Client: A leucine on one of the target's loops sits among the antibody's heavy-chain side chains. The target is a DUF5666 domain-containing protein from Verrucomicrobiota, possibly just one domain of it.

Target sequence: MNLIYGEIVEVEVEDGMRFGNVTVSGAMKKVSLDLVQDVKKGDKVLLCDGVAIAKSNDSQITNFGNHVLGDSR

Starting antibody Fv: VH: QVQLVQSGSELKKPGASVKVSCKASEYISKKSVINWVKQAPGQGFEWMGWIHIGIGVRTYAQGFTGRFVFSLDTSVSTAYLQISSLKAEDTATYYCANGRNLINYYWGQGTTVTVSS VL: DVVMTQTPPSLPVNPGEPASISCRSSQSLLDSYGETYLHWYLQKPGQSPQLLIYKVSNRFSGVPDRFSGSGSGTDFTLKISWVEAEDVGVYFCSQSYGSPITFGGGTKLEIK

Predicted starting complex, target first:
Amino acid sequence: MNLIYGEIVEVEVEDGMRFGNVTVSGAMKKVSLDLVQDVKKGDKVLLCDGVAIAKSNDSQITNFGNHVLGDSR
Amino acid sequence: QVQLVQSGSELKKPGASVKVSCKASEYISKKSVINWVKQAPGQGFEWMGWIHIGIGVRTYAQGFTGRFVFSLDTSVSTAYLQISSLKAEDTATYYCANGRNLINYYWGQGTTVTVSS
Amino acid sequence: DVVMTQTPPSLPVNPGEPASISCRSSQSLLDSYGETYLHWYLQKPGQSPQLLIYKVSNRFSGVPDRFSGSGSGTDFTLKISWVEAEDVGVYFCSQSYGSPITFGGGTKLEIK
């Protein structure tokens, strides 16, 4: 599991599910927004395996302190 | 459709630990989460956080970042809530709920944990 | 945290009569993309909670059409156009717009 940052370009709803179109180093990637709330265009998000797990303001992760990555050790 | 069956109620002393299980009757999407929700006697529901089934990332609500651990055993389709160093204030009914897109579609029947001297 | 204020706390009704339950949030639940994250649940006696209405007005699969949801912004209503004995239980509103997810205090619906 690798953590990468991306920036939300657009939020889409497909079949009742929220997805974000996110730029990562210039490339577009579609990611699940199931773990984040109140996502807006321009928000920076921390990504894990195609899922946004936290939002960030600028380069800081304001909600990351309450997240724990998976139980694999 | 999906049925979540939780483990039985428990009576515990302060300082003990408890592990509540939440077993799914059938396959649950790896794109979904298991929420945990607390309901203390005479009070409303309090969201404790969730665990993502596919990637195992845990999110804890403020106030549940210490003694509370969410885990999964996908080999038996079971989620767990572990509470350590039990306090009287942990006396409550604990629910699991399967959710996607911020909506909790299916709930377990609840597990009552009673902490008394 | 978003505070959910639910009224009334207790609702005795005669069978066949309408019922209405109010839920108010301390801030708007409308996101930037036009979705409103207000949901209704029912817990019948001795049973697991069940989803009735999601995103204000969408009935979940298997929910009778006598249940309807409405509202916008911060004011929301669940209506039962005629109450049946199977409708008894505790009704909760919930928001998932903001973290943490929060719930109304519940409305106990009883048959008179």

Consultant: That leucine is target L35, with residues numbered sequentially along each chain. It lies against heavy W50, H52 and V57. Every structure and binding outcome we discuss is computed, not measured. Each step modifies the reference, the best design so far.

Client: What does heavy R100H do, in CDR-H3?

Consultant: Predicted binding is reduced. The arginine rests against target M17, but with histidine the complex cannot be placed reliably, so contacts offer no explanation.

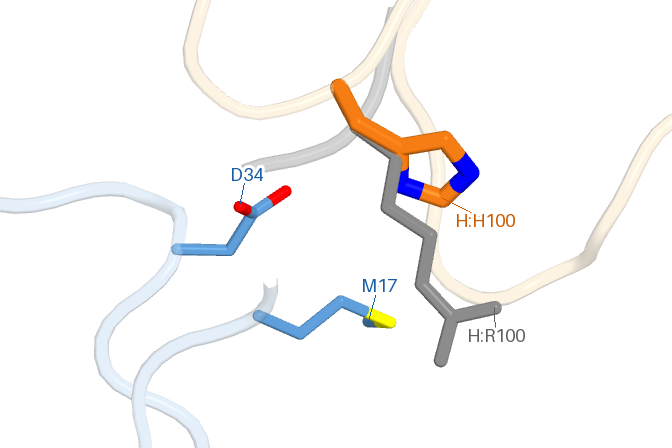
Heavy R100H near target M17 and D34, with the old side chain gray, the new one orange and the target's residues blue. Only one of the repeated predictions is pictured each time, with dashes for its possible hydrogen bonds; some don't hold up in repeat predictions, and the text doesn't count them.

Client: And heavy R58P in CDR-H2, with heavy L102Y in CDR-H3?

Consultant: A large predicted loss. Heavy R58 hydrogen-bonds to the backbone of target V68 and L69, and heavy L102 touches target Q37. The variant has no dependable structure. Proline lacks a backbone NH, which might matter, but either mutation could be responsible.

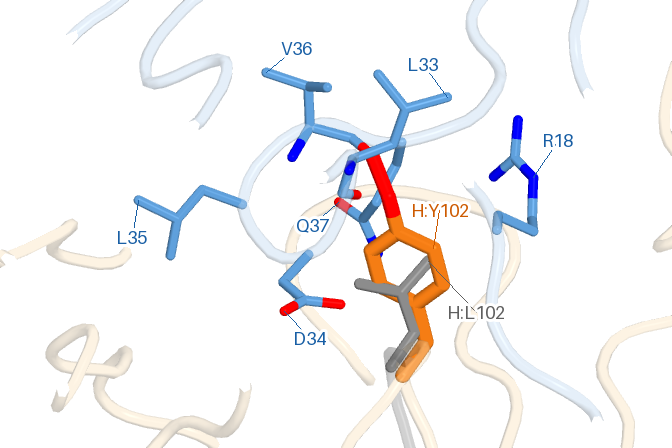
Heavy L102Y beside target R18 and L33 through Q37.

Client: Heavy N101M in CDR-H3, with light Y33R in CDR-L1?

Consultant: That is less likely to bind, by the model. Heavy N101 hydrogen-bonds to target G16, R18 and D34, while light Y33 meets target V11 and the K41 backbone. The polar amide and the aromatic ring go together, and the resulting structure is too uncertain to separate their effects.

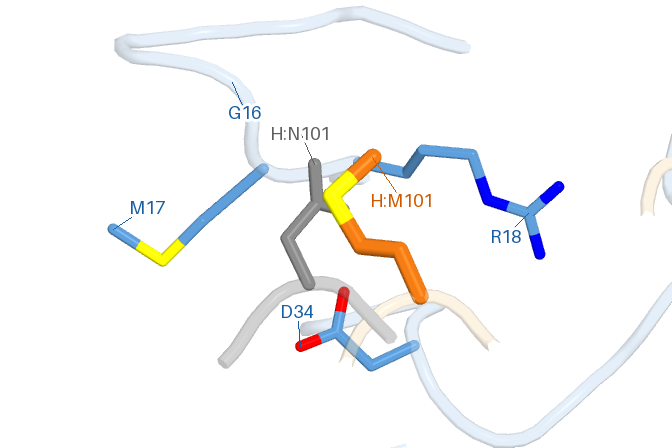
Heavy N101M near target G16, M17, R18 and D34.

Client: What about heavy R58W?

Consultant: Predicted binding is essentially unchanged. Tryptophan trades the hydrogen bonds to target V68 and L69 for contact with F64, G65 and H67. The antibody shifts, gaining a salt bridge to target D34 but losing some contact with L35, perhaps an even exchange.

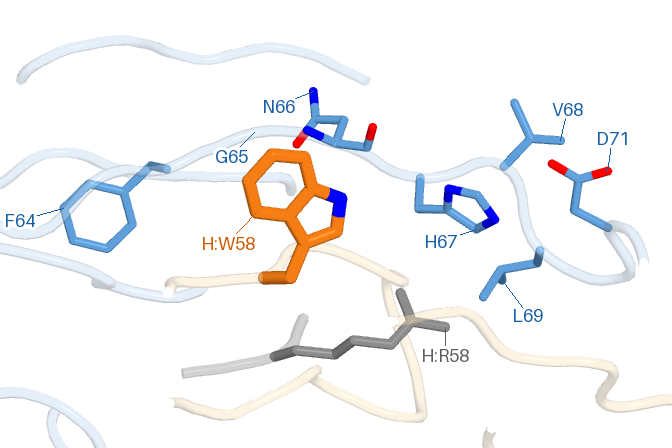
Heavy R58W beside target F64 through L69 and D71.

Client: Heavy L102P, with light Y37V in CDR-L1?

Consultant: The pair gives a predicted loss. Proline meets target R18 instead of Q37, and light position 37 only grazes R18 either way. Heavy N101 loses its bonds to target G16 and D34, so a disturbed CDR-H3 is a plausible cause, though neither mutation is isolated.

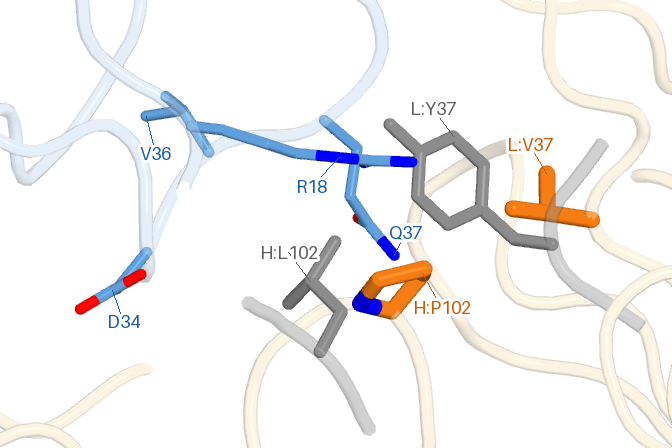
Heavy L102P and light Y37V near target R18, D34, V36 and Q37.

Client: Light Y33W, with light Y97H in CDR-L3?

Consultant: A large predicted gain, and both mutations enter the reference. Tryptophan keeps the contact with target V11, extends across E10, K40 and K41, and hydrogen-bonds to the backbone of V39 instead of K41. Histidine preserves the tyrosine's hydrogen bond to target D38. The broader ring plausibly suits the nonpolar stems of those charged side chains, but the credit belongs to the pair.

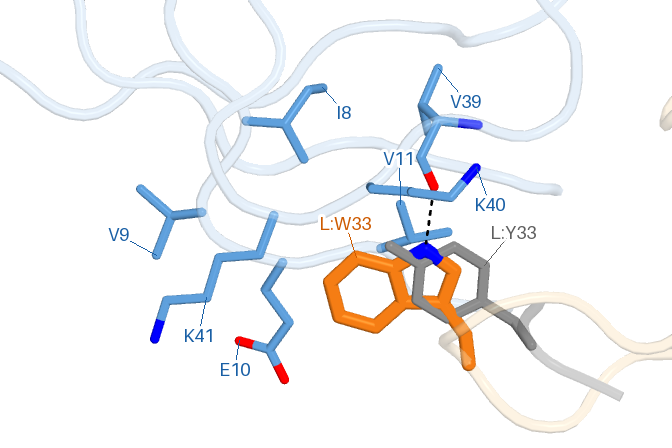
Light Y33W among target I8 through V11 and V39 through K41.

Client: Heavy S32N, in CDR-H1?

Consultant: Predicted binding stays about level. Neither residue makes lasting contact with the target, which may explain the indifference despite a shift in the antibody's position.

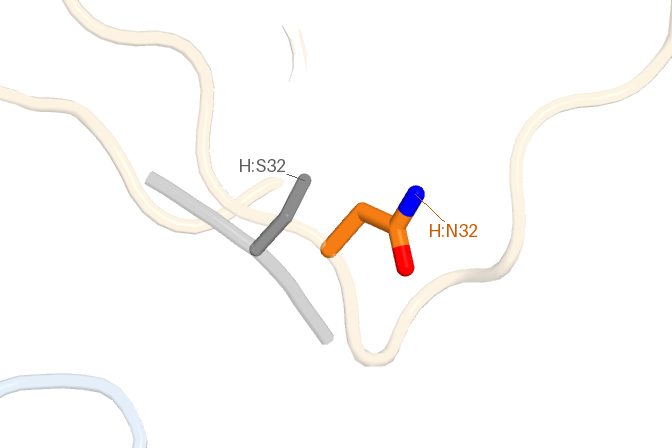
Heavy S32N, with no target residue close enough to draw.

Client: Heavy R100H again, now with light S32E in CDR-L1?

Consultant: There is no clear predicted change. Histidine keeps the contact with target M17 and hydrogen-bonds to D34. Glutamate lies against target K40, which serine only brushes, and bonds to the K41 backbone. The earlier penalty for histidine may be offset by glutamate or absent in this reference.

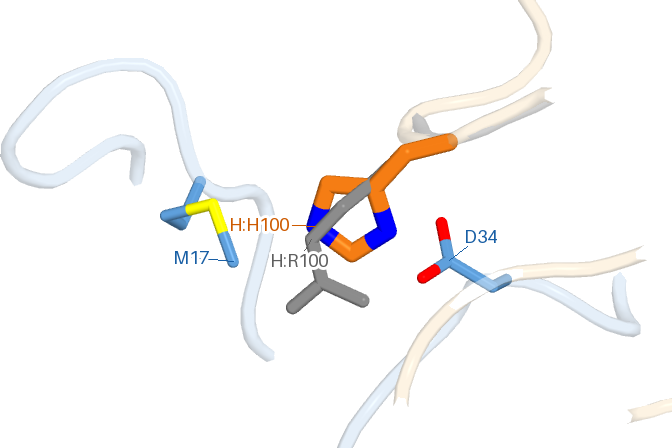
Heavy R100H beside target M17 and D34.

Client: Heavy I55T, in CDR-H2?

Consultant: It is much less likely to bind, by the model. Isoleucine covers target C48 and V51, whereas threonine only skims L35 and V51. This hydrophobic patch appears poorly served by a smaller, polar side chain.

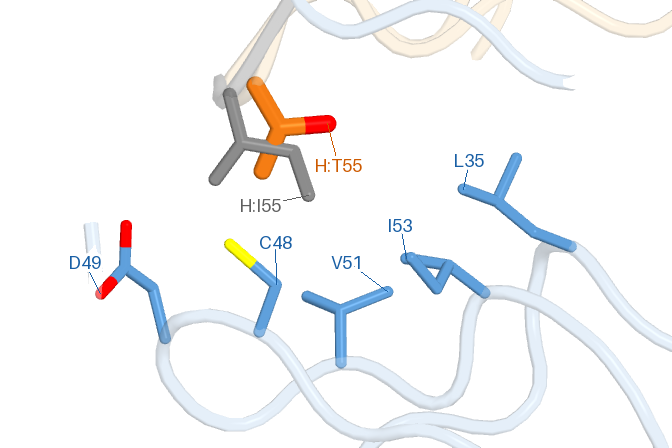
Heavy I55T near target L35, C48, D49, V51 and I53.

Client: Heavy V33S, in CDR-H1?

Consultant: Predicted binding is reduced. Valine lightly touches target D34 and L35, and serine has no stable contact. The antibody moves and heavy H52 leaves target V51, suggesting that valine helps support the neighboring hydrophobic contacts.

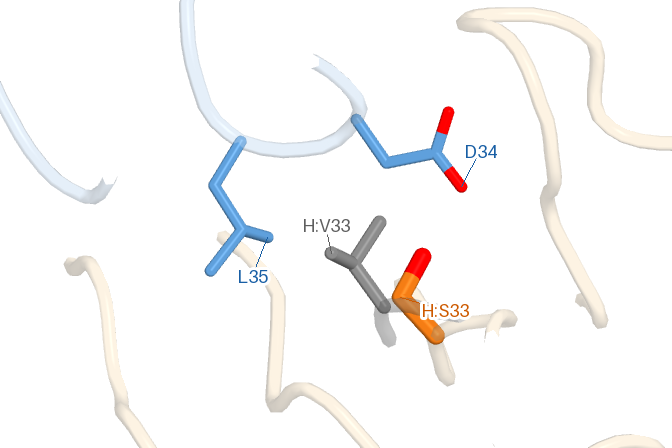
Heavy V33S near target D34 and L35.

Client: Heavy R100N together with heavy N101Y?

Consultant: The predicted loss is large. In the reference, both positions touch target M17, and heavy N101 bonds to the G16 and R18 backbone. Tyrosine may be too bulky there, but with paired mutations and no trustworthy structure, that is a guess.

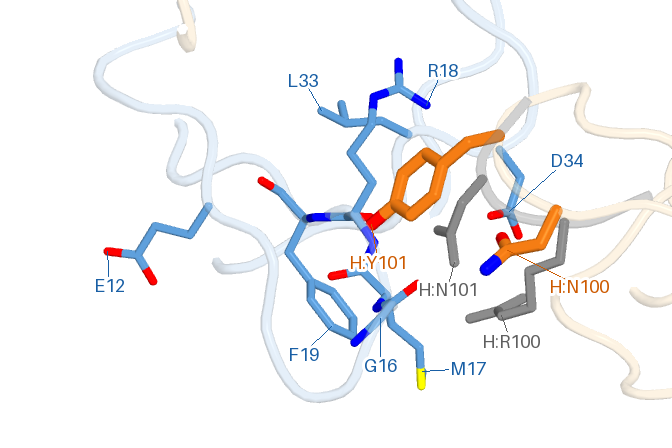
Heavy N101Y and R100N, laid onto the reference pose, near target E12, G16 through F19, L33 and D34.

Client: Light W33T?

Consultant: The model makes it less likely to bind. Threonine reaches target V11 and V13 but gives up E10, K40, K41 and tryptophan's bond to V39. Light H97 also loses its bond to target D38. This points to the value of a large ring here.

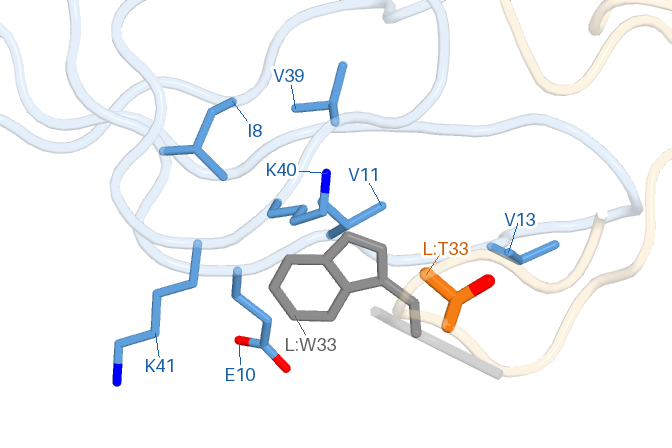
Light W33T among target I8, E10, V11, V13 and V39 through K41.

Client: Heavy R100E?

Consultant: Predicted binding is sharply reduced. Both residues touch target M17, so contacts alone don't explain it. Repulsion between glutamate and nearby target D34 is a reasonable inference.

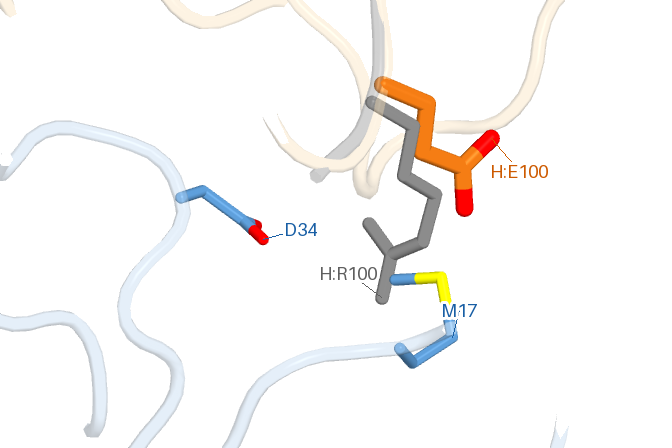
Heavy R100E near target M17 and D34.

Client: Light I101Y, in CDR-L3?

Consultant: That brings a large predicted loss. Either residue only just reaches target Q37, but the antibody shifts. Heavy W50, H52 and V57 lose target Q37, V51 and L35 respectively, and light D31 approaches the like-charged target D38. The added bulk may disrupt the fit indirectly.

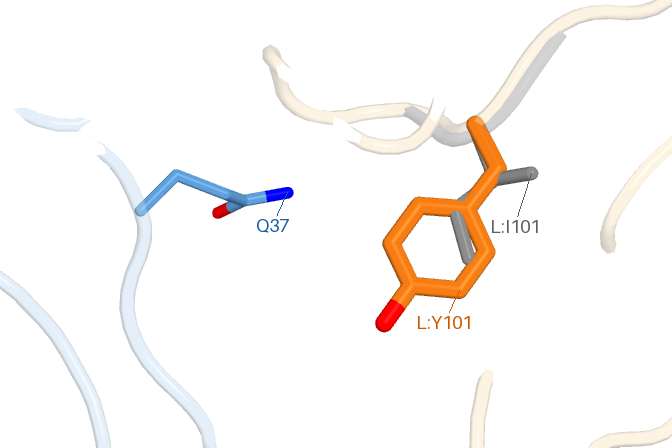
Light I101Y near target Q37, with the old binder laid onto the new pose.

Client: Heavy L102H?

Consultant: Predicted binding is improved, and this becomes the reference. Leucine simply touches target R18 and Q37. Histidine keeps Q37 and hydrogen-bonds to the backbone of target L33, D34 and V36, probably satisfying polar groups that leucine cannot. As the antibody resettles, light D31 gains a salt bridge to target R18, while contacts with N63 and F64 disappear.

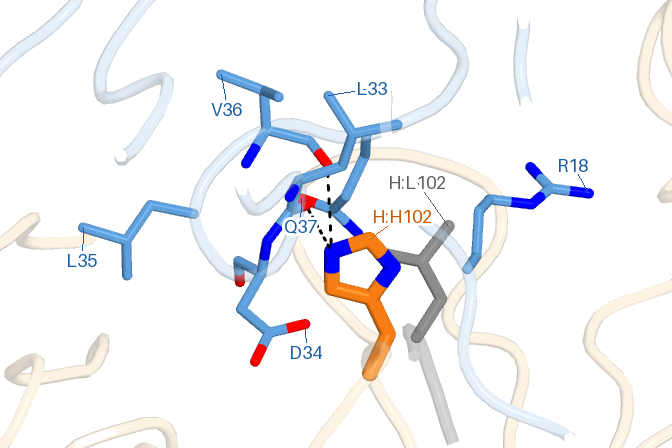
Heavy L102H beside target R18 and L33 through Q37.

Client: Heavy N101P?

Consultant: By the model, it is far less likely to bind. Asparagine touches target M17 and hydrogen-bonds to R18 and D34. Proline merely rests against D34 and L35, and CDR-H2 contacts weaken too. Losing both the side-chain amide and the backbone NH is a likely cause.

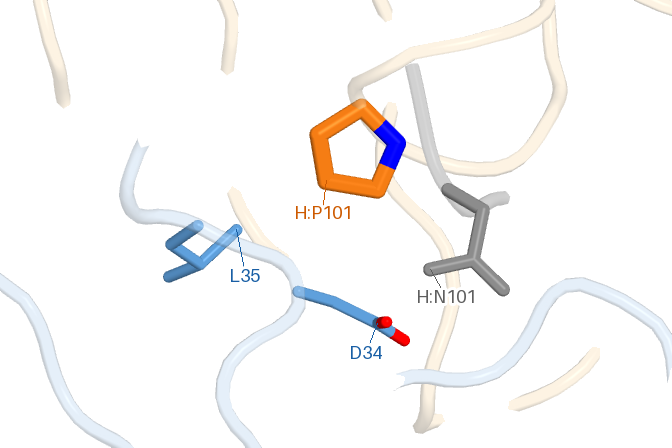
Heavy N101P near target D34 and L35, with the old binder laid onto the new pose.

Client: Heavy R100L?

Consultant: Predicted binding is virtually unchanged. Leucine keeps the contact with target M17 but drops the salt bridge that arginine makes to D34 in this reference. Positive charge therefore seems dispensable here.

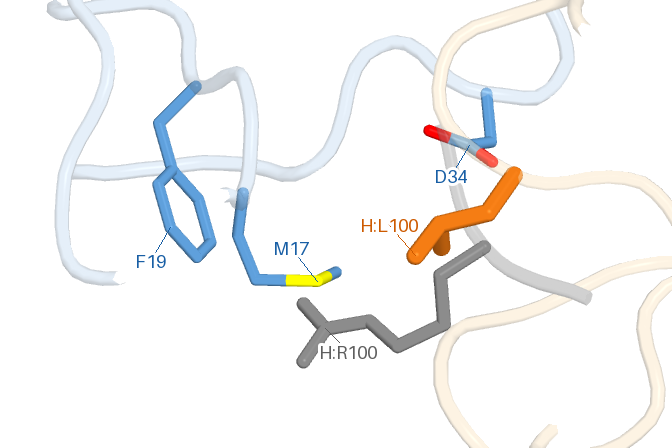
Heavy R100L near target M17, F19 and D34.

Client: Heavy H52D in CDR-H2, with heavy R100Y?

Consultant: The result is a large predicted loss. Heavy H52 lies against target L35 and V51, and heavy R100 against M17 and D34. No credible structure emerges for the variant. Aspartate would put charge on a hydrophobic patch, though tyrosine may also contribute.

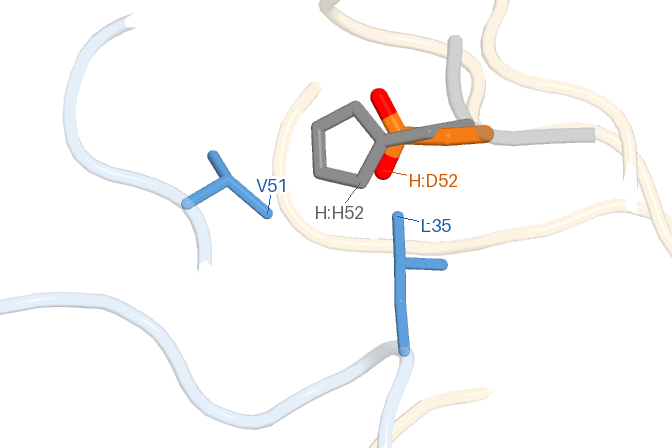
Heavy H52D near target L35 and V51.

Client: Which design comes out best?

Consultant: The one carrying light Y33W, light Y97H and heavy L102H. It has a confidently modelled interface and a large predicted gain over the start.

Final sequence: VH: QVQLVQSGSELKKPGASVKVSCKASEYISKKSVINWVKQAPGQGFEWMGWIHIGIGVRTYAQGFTGRFVFSLDTSVSTAYLQISSLKAEDTATYYCANGRNHINYYWGQGTTVTVSS VL: DVVMTQTPPSLPVNPGEPASISCRSSQSLLDSWGETYLHWYLQKPGQSPQLLIYKVSNRFSGVPDRFSGSGSGTDFTLKISWVEAEDVGVYFCSQSHGSPITFGGGTKLEIK

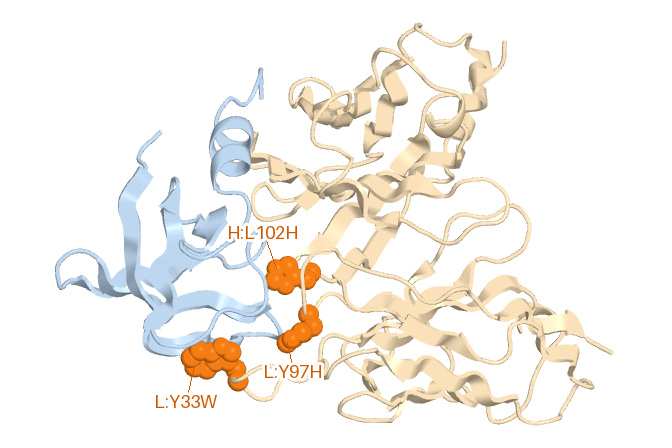
The final complex, with the target pale blue, the binder pale orange and side chains that differ from the start as orange spheres.

Client: So what does this target want from a binder?

Consultant: The predictions favor nonpolar or ring-shaped cover over target L35, C48, V51 and I53, supplied by heavy V33, W50, H52, I55 and V57. They favor hydrogen-bonding side chains against exposed backbone: asparagine at heavy 101 by target R18, and histidine at heavy 102 along target L33 to V36. A broad aromatic at light 33 suits the surface from target V11 to K41, while CDR-L3 holds target Q37 and D38. Heavy 100 accepts arginine or leucine against target M17.

They disfavor an acid at heavy 100, proline at heavy 101, small polar residues at heavy 33, heavy 55 or light 33, and tyrosine's bulk at light 101.